# Recognition of a FeoC domain protein by an antibody Fv

The site on this target, a transcriptional regulator HTH-type FeoC domain-containing protein, poses a problem of mixed chemistry. Acidic and basic side chains lie among hydrophobic ones, on helices, strands and loops. A binder must cover the nonpolar surface while compensating the polar groups it removes from water.

Target: MLVTSIRDYVQLKGRAELQDIARHFRIPNSATAQMLDFWIKKGSIEQITIGDNQSACTPNQCKTCSGCNITQQIVYVWLNK

Starting design: VH: EVQLVESGGGLVQPGGSLRLSCAASEFTLSNTEMSWVRQAPGKGLEWVSVIDSSRYTHYADSVKGRFTISRDSSKNTLYLQMNSLRAEDTAVYYCARDGTSFDFKYWGQGTLVTVSS VL: DIQMTQPPSPLFASVGDRVTITCRASQSIEDSLAWYQQKPGKAPKLLIYKASNLESGVPSRFSGSGSETEFTLTISSLQPDDFATYYCQQNYGKYFTFGQGTKVEIK

Computed backbone of the complex, before any changes:
């Protein structure tokens, strides 16, 4: 089943980016995230976000920022249960 | 401008204990992994342990059960508690911080641990 | 449990040479590979992440290629500053592993 295969992939890697999981299984990011939400609710997987955009440049504090392009990466982490 | 500074290395007898510290300065990134990586004299790099942003920990088999990684976010400091030290644990210990794709972008200068009678 | 293999050290080269260092994984690691440069008495420096992405501040003569099990670091025209030891590292699974390193020495 695809839902369990996605779990097993995250368990194997310990953690994986959403884009990499979606590419590995050749499914859209949104469908991938929905299937992973099942395991998050079960407590087997945790979602984290890399790239804190709330601490990004402000006009007064960033004179040389290249547009304050903070990209967030969604990462899924296997919880050792 | 130094981002990571290790301390706590030294000479210790086999079976002894040591606690390494890695003080981070001038950064406040919250969603990153921190690792210890060691290098025995004249040898290659060996990953030791990681703590992720969820406080999840993993260890190399060679140190599992003997070493404990931890982080004090209020002090912006990473720790490595090393117990039951062996001669093969002799190395320079680096702390390292994840970049953007689980790579080690930021490194400290290293601290030497020597385990010898 | 993923082993990373690099060619035996040293690799002899002259300034201006195109230098190629290979790294082989014992199983597929997709693109989860990084390259580091280390000089004596210094911490390693990240060069390449995710197999082919050049880290900020690294000279453009460095490039990475490959996927799955076979990876290559290329220095298009070796400079005096490039004599160092180069390590590959996988970050695919829960455990990270480094290759044993390839030292690039002056011919």
């Amino acid at each position: 089943m695809l839902v369990t295969s996605i779990r097993d992939y995250v368990q194997l890697k310990g953690r994986a980016e959403l884009q990499d999981i979606a590419r590995h299984f050749r499914i859209p990011n949104s469908a991938t995230a929905q299937m992973l939400d099942f395991w998050i609710k079960k407590g087997s997987i945790e979602q984290i976000t890399i790239g804190d955009n709330q601490s990004a440049c402000t006009p007064n504090q960033c004179k040389t920022c290249s547009g304050c392009n903070i990209t967030q990466q969604i990462v899924y982490v296997w919880l050792n249960k | 401008e130094v981002q990571l500074v290790e301390s706590g290395g030294g000479l210790v007898q086999p079976g002894g204990s040591l606690r390494l510290s890695c003080a981070a300065s001038e950064f406040t990134l919250s969603n990153t992994e921190m690792s210890w990586v060691r290098q025995a004299p004249g040898k290659g790099l060996e990953w030791v342990s990681v703590i992720d942003s969820s406080r999840y920990t993993h260890y190399a088999d060679s140190v599992k059960g003997r070493f404990t990684i931890s982080r004090d976010s209020s002090k912006n400091t990473l720790y490595l508690q090393m117990n039951s030290l062996r001669a093969e644990d002799t190395a320079v210990y680096y702390c390292a911080r994840d970049g953007t794709s689980f790579d080690f972008k930021y490194w400290g200068q290293g601290t030497l641990v020597t385990v010898s009678s | 449990d993923i082993q990373m293999t690099q060619p035996p050290s040293p690799l002899f080269a002259s300034v201006g040479d195109r230098v190629t260092i290979t790294c082989r994984a014992s199983q597929s690691i997709e693109d989860s590979l990084a390259w580091y440069q280390q000089k004596p008495g210094k911490a390693p420096k990240l060069l390449i992440y995710k197999a082919s992405n050049l880290e900020s501040g690294v000279p453009s003569r460095f490039s990475g290629s490959g996927s799955e099990t076979e990876f290559t670091l290329t220095i298009s025209s070796l400079q005096p500053d490039d004599f160092a030891t180069y390590y590959c590292q996988q970050n695919y699974g829960k455990y990270f592993t480094f290759g044993q390193g390839t030292k690039v020495e002056i011919k």

Binder residues are labelled heavy or light, and all others belong to the target. Numbering is sequential along each chain and follows no antibody scheme. All structures and binding changes here are computational predictions, not experimental observations. Each variant is made from the running best and compared with it.

1. Heavy Asp52→Ala, in CDR-H2, is predicted to stabilize the complex greatly and becomes the running best. The aspartate only grazes Val77, and the alanine only grazes Ile48. Around it, heavy Ser53 gains a hydrogen bond to Glu46, while heavy Arg55 forms a salt bridge with Glu46 and packs against Leu79. Removing a carboxylate from hydrophobic and acidic surroundings probably lets the loop settle.

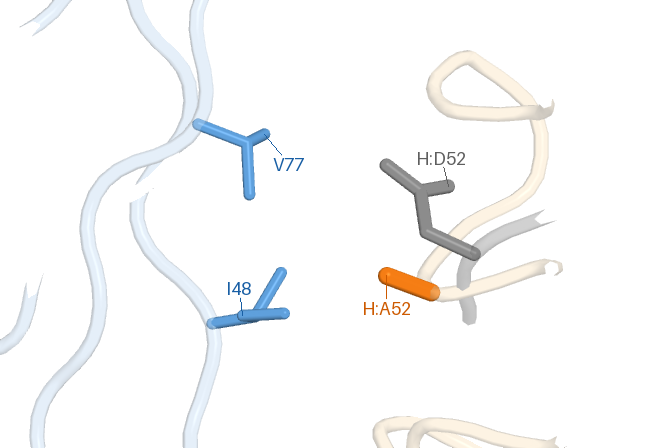
Heavy Asp52→Ala with Ile48 and Val77, showing the old side chain in gray, the new one in orange and target residues in blue. Throughout, dashed lines are the polar contacts of just the one model drawn; a bond that most other predictions lack is treated as absent in the text.

2. With light Lys94→Gln, in CDR-L3, predicted affinity falls. Both residues lie against Gly14, but glutamine trades a main-chain hydrogen bond with Lys13 for a bond to the Gln11 backbone. Light Gly93 also loses its backbone bond to Arg15, suggesting a disturbed loop fit. Lysine stays.

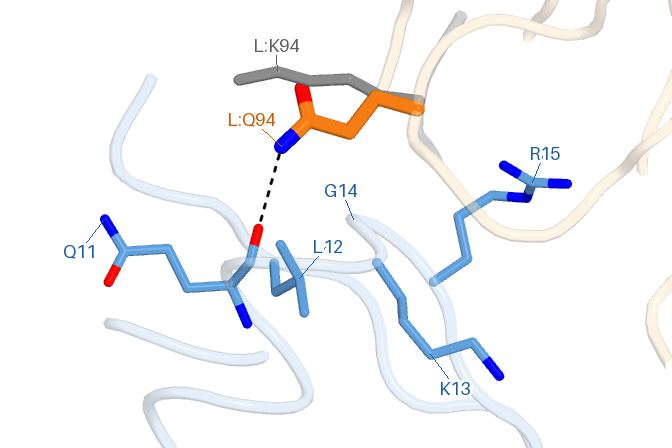
Light Lys94→Gln with the target stretch from Gln11 to Arg15.

3. Heavy Phe102→Arg, in CDR-H3, underperforms in silico and is dropped. The ring covers Arg15, Ala16, Glu17, Ile50 and Val75. Arginine retains only Arg15, bonding to its backbone but bringing like charges together. Lost packing and repulsion are the likely costs.

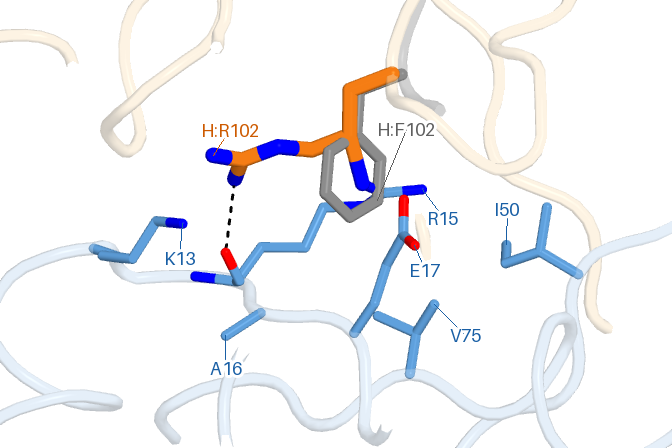
Heavy Phe102→Arg with Arg15, Ala16, Glu17, Ile50 and Val75.

4. For heavy Tyr56→Ile, in CDR-H2, predicted affinity falls sharply, and the replacement is discarded. Tyrosine rests on Gly14, Arg15 and Val77, whereas the variant has no reliably modelled binding arrangement. Hydrophobicity alone appears insufficient here.

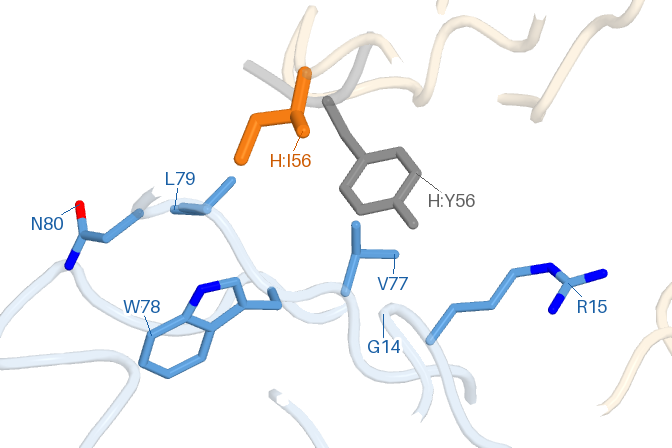
Heavy Tyr56→Ile with Gly14, Arg15 and Val77 through Asn80.

5. Light Phe96→Asp, in CDR-L3, is predicted to be helpful and joins the running best. Packing against Arg15 gives way to a salt bridge with it, and heavy Gly99 gains a main-chain hydrogen bond with Gly51. A smaller, polar neighbour seems to suit this arginine better than a ring does.

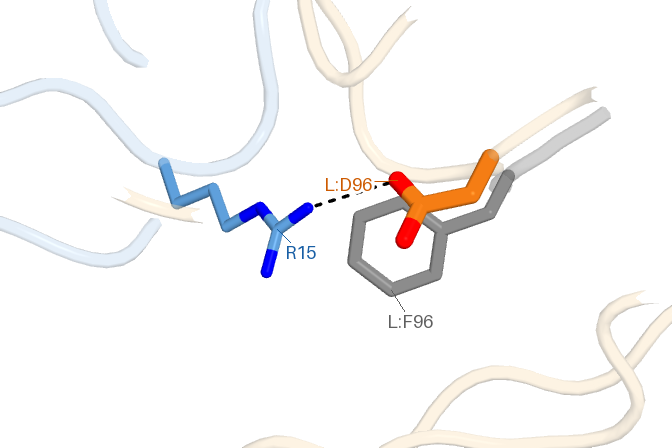
Light Phe96→Asp with Arg15.

6. Heavy Thr100→Asp, in CDR-H3, is predicted to destabilize the complex and is set aside. Threonine brushes Glu17, Ile50 and Gln73, but aspartate reaches only Gln73, and the bond between heavy Gly99 and Gly51 disappears. An unpaired carboxylate near Glu17 may be unwelcome.

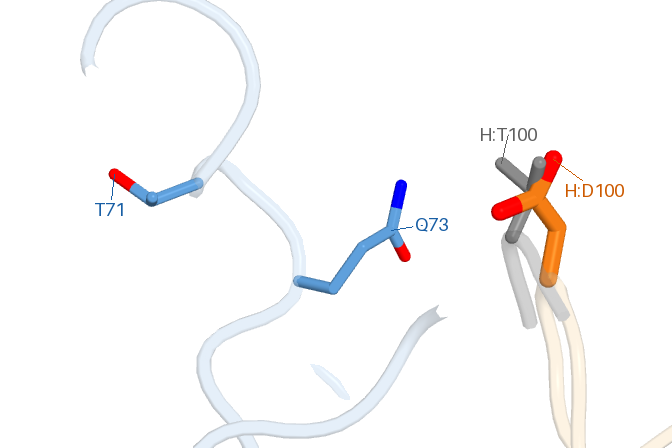
Heavy Thr100→Asp with Thr71 and Gln73.

7. Heavy Asn31→Lys, in CDR-H1, leaves predicted affinity about the same. Asparagine makes glancing contact with Thr49 and Asn53, and lysine with Thr49 alone. The added charge finds no partner, and asparagine is retained.

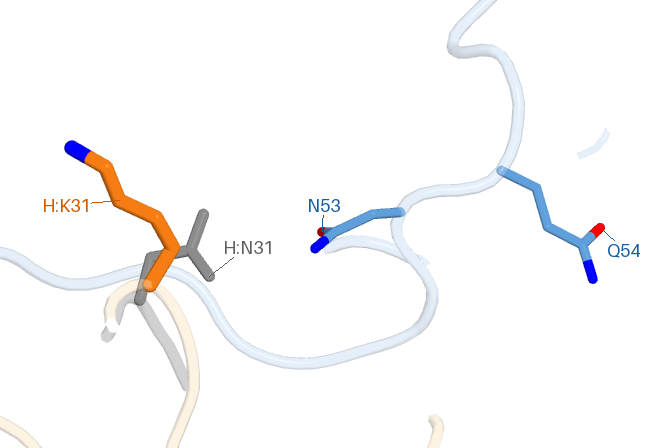
Heavy Asn31→Lys with Asn53 and Gln54.

8. Together, heavy Glu33→Ile, in CDR-H1, and heavy Tyr56→Ser are predicted to be harmless, but are not adopted. Isoleucine gives up glutamate's salt bridge to Arg15 and packs on Arg15, Ile48 and Ile50. Serine keeps tyrosine's contact with Val77 and bonds to the Trp78 backbone, while its own backbone bonds to Asn80. The binder shifts and CDR-H3 loses bonds to Gly51 and Glu17, so gains and losses may cancel.

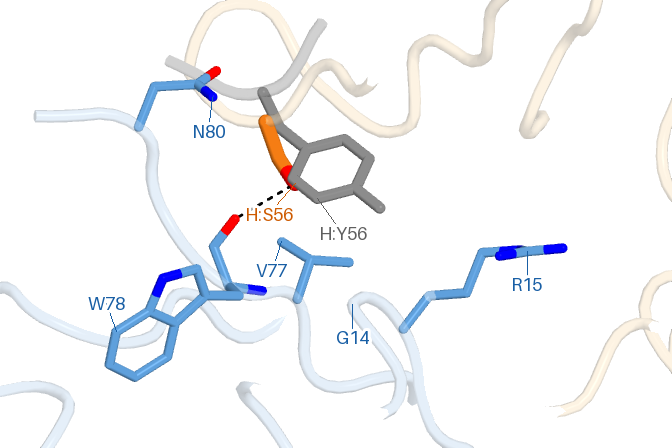
Heavy Tyr56→Ser with Gly14, Arg15, Val77, Trp78 and Asn80.

9. Light Asp31→Met, in CDR-L1, makes little difference in silico and is not kept. A salt bridge with Arg23 vanishes, and methionine finds no lasting contact. That ion pair apparently contributes little, as is common when water competes for both charges.

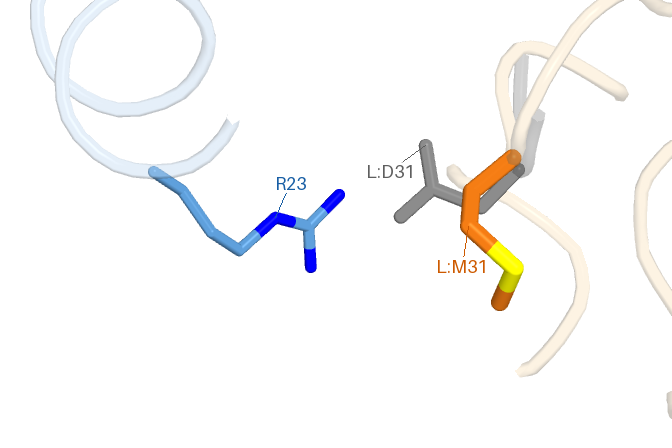
Light Asp31→Met with Arg23.

10. Predicted affinity holds steady with light Tyr92→Phe, in CDR-L3. Both rings pack against Lys13, and phenylalanine also meets Leu12. The hydroxyl seems dispensable, though tyrosine remains in the running best.

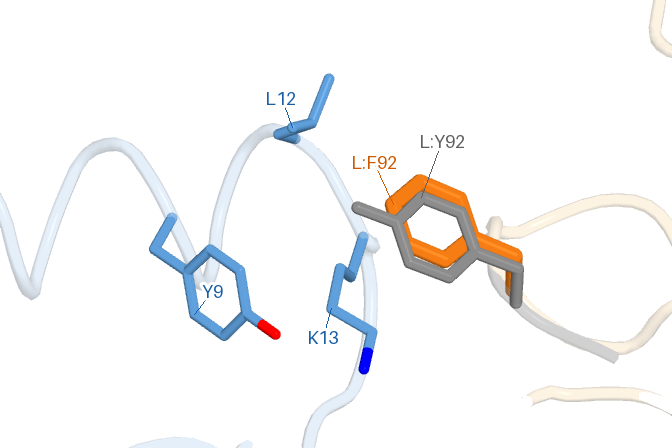
Light Tyr92→Phe with Tyr9, Leu12 and Lys13.

11. Heavy Arg55→Asp with heavy Tyr56→Met is predicted to be very harmful, and both are dropped. The original pair bridges to Glu46 and covers Leu79, Gly14, Arg15 and Val77, while the variant cannot be placed with confidence. Charge reversal beside Glu46 and loss of the tyrosine are both plausible causes, but their effects cannot be separated.

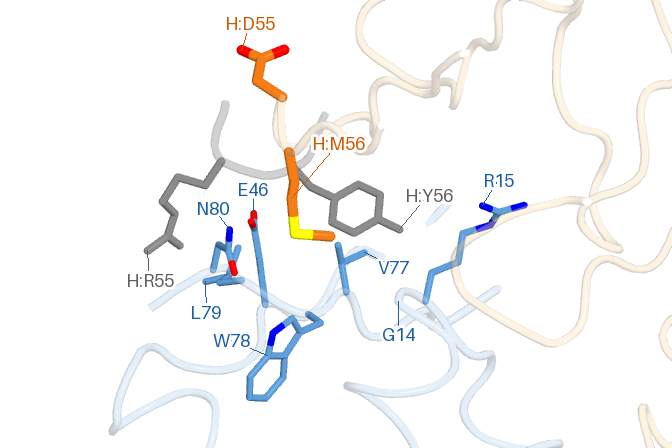
Heavy Arg55→Asp and Tyr56→Met with Gly14, Arg15, Glu46, Val77 and Leu79.

12. The combination of heavy Thr32→Ile, in CDR-H1, and heavy Gly99→Thr, in CDR-H3, underperforms in silico and is abandoned. Heavy residue 32 loses its faint contact with Thr49, and heavy residue 99 exchanges its main-chain bond with Gly51 for a slight touch on Ile50. Heavy Thr100 gains packing, but heavy Ser101 releases Glu17. Either larger side chain could be unsettling the loops.

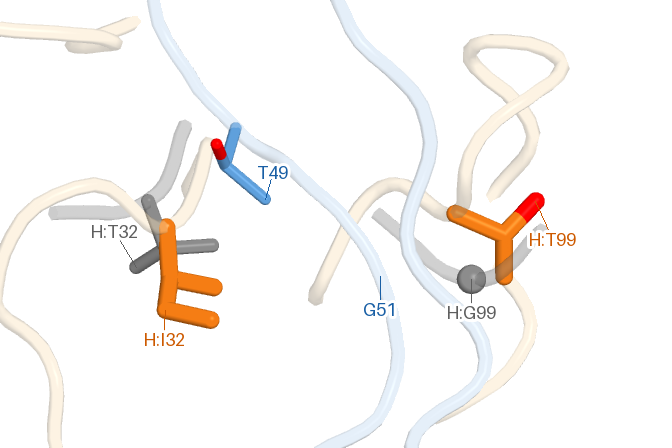
Heavy Thr32→Ile and Gly99→Thr with Thr49 and Gly51.

13. Predicted affinity falls with light Asp96→Trp, so aspartate stays. The indole packs on Arg15 in place of the salt bridge. Despite new contacts elsewhere, CDR-H3 loses hydrogen bonds to Gly51 and Glu17 and packing on Ile50. As with the original phenylalanine, a bulky ring appears to fit poorly.

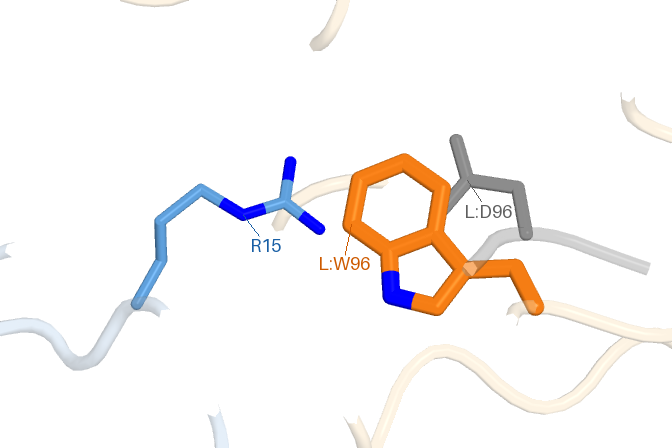
Light Asp96→Trp with Arg15.

14. Heavy Glu33→Pro with heavy Tyr56→Trp is predicted to be neutral and is not carried forward. Proline packs on Ile50 instead of pairing with Arg15, which finds a new salt bridge with heavy Asp98. Tryptophan preserves tyrosine's packing and adds hydrogen bonds to the backbones of Gly14 and Trp78. CDR-H3 loses its bonds to Gly51, perhaps offsetting these gains.

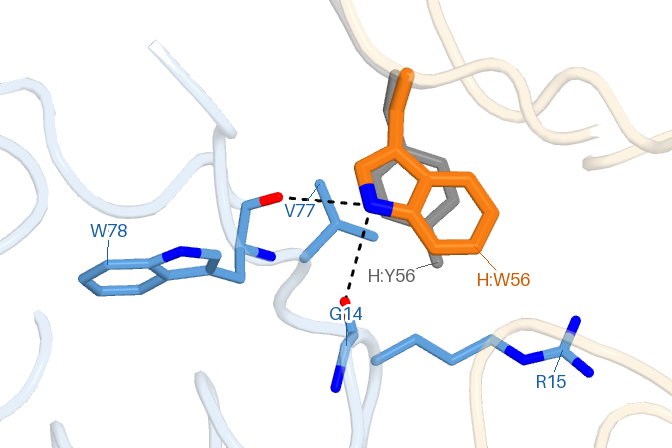
Heavy Tyr56→Trp with Gly14, Arg15, Val77 and Trp78.

15. Heavy Thr57→Ile, in CDR-H2, leaves the predicted stability of the complex essentially unchanged. Neither side chain engages the target consistently, which probably explains the indifference. Threonine is kept.

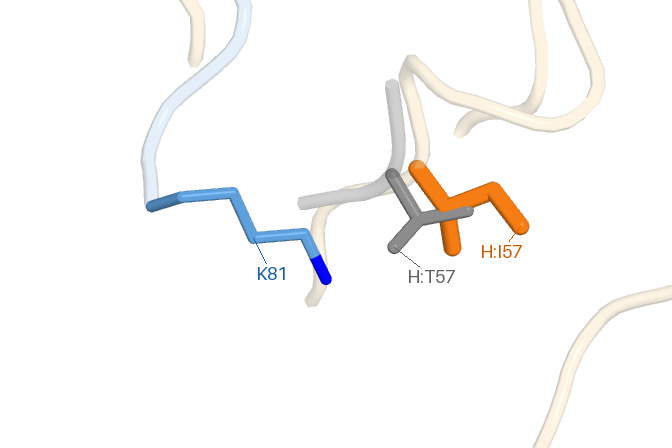
Heavy Thr57→Ile with Lys81.

16. Heavy Glu33→Ile with light Asn91→Leu, in CDR-L3, outperforms in silico and becomes the running best. Isoleucine leaves the Arg15 salt bridge to pack on Ile50, while leucine, like asparagine, only skims Arg15. Gly51 now bonds to the heavy Asn31 backbone instead of CDR-H3, and the heavy Thr100 backbone bonds to Gln73. With light Asp96 already serving Arg15, nonpolar contact may be worth more than a second acid, although neither replacement is tested alone.

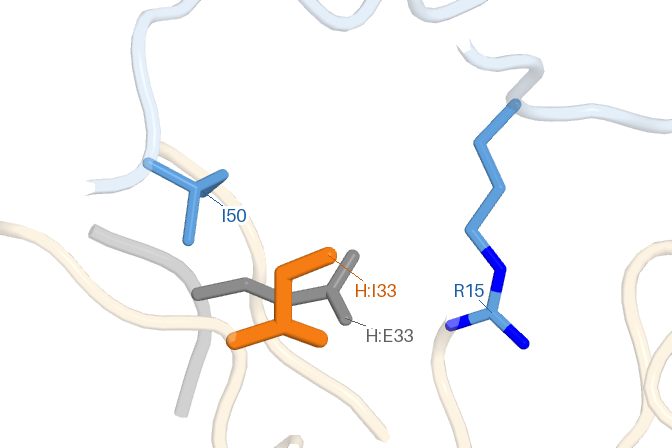
Heavy Glu33→Ile with Arg15 and Ile50.

17. On its own, heavy Thr32→Ile is predicted to be harmful and is rejected. Both side chains lie only loosely against Ile50 and Gly51, so direct contact does not explain the result. Three links break elsewhere: heavy Asn31 to Gly51, heavy Arg97 to the target's Asp52, and heavy Ser101 to Glu17. Threonine may help position the loops.

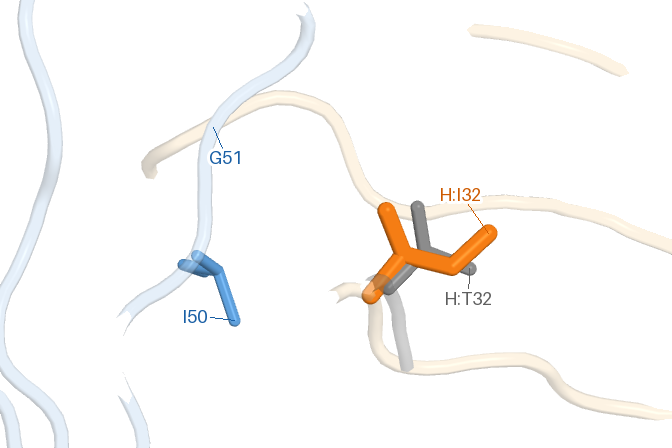
Heavy Thr32→Ile with Ile50 and Gly51.

18. With light Asp96→Gln, predicted affinity is about level, and aspartate is retained. Glutamine packs on Arg15 without a salt bridge, and light Lys94 slips off Gly14. In this background, modest size and polarity seem to matter more than formal charge.

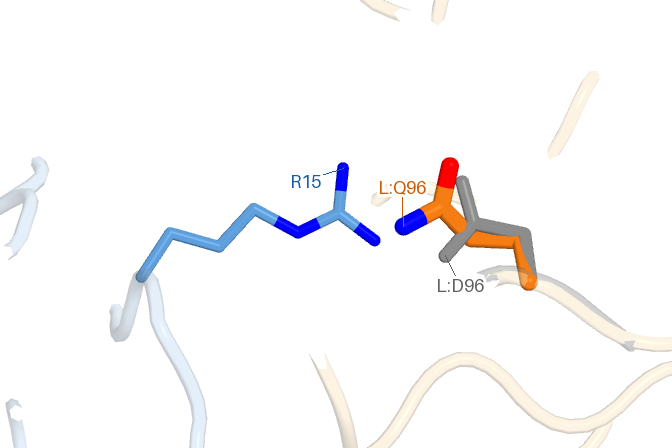
Light Asp96→Gln with Arg15.

The best design overall is variant 16, which carries heavy Glu33→Ile and Asp52→Ala with light Asn91→Leu and Phe96→Asp. Its predicted affinity is far above that of the starting design, and its interface is modelled with confidence.

Final design: VH: EVQLVESGGGLVQPGGSLRLSCAASEFTLSNTIMSWVRQAPGKGLEWVSVIASSRYTHYADSVKGRFTISRDSSKNTLYLQMNSLRAEDTAVYYCARDGTSFDFKYWGQGTLVTVSS VL: DIQMTQPPSPLFASVGDRVTITCRASQSIEDSLAWYQQKPGKAPKLLIYKASNLESGVPSRFSGSGSETEFTLTISSLQPDDFATYYCQQLYGKYDTFGQGTKVEIK

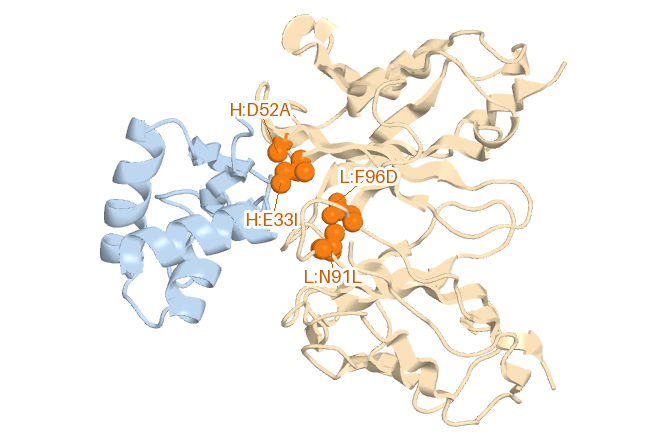
The whole final complex, with the target pale blue, the binder pale orange and the side chains that differ from the start as orange spheres.

The predictions favor a binder that surrounds Arg15 and covers the hydrophobic strand residues nearby. Heavy Phe102 supplies a ring over Arg15, Ala16, Glu17 and Val75, and heavy Tyr56 another over Gly14, Arg15 and Val77. Serine and tryptophan, both hydrogen-bond donors, are tolerated at heavy 56, though each appears only alongside a replacement at heavy 33. Light 96 is best filled by aspartate or glutamine. Heavy Ile33 against Ile50 is favored in company with light Leu91.

Small, neutral alanine at heavy 52 accompanies the engagement of Glu46 by heavy Ser53 and Arg55. The models also favor keeping heavy Thr32, heavy Thr100 and light Lys94, while light 31 and heavy 31 and 57 tolerate the replacements tried. They disfavor aspartate at heavy 52 or 100, arginine at heavy 102, aromatic bulk at light 96, and isoleucine at heavy 32 or 56.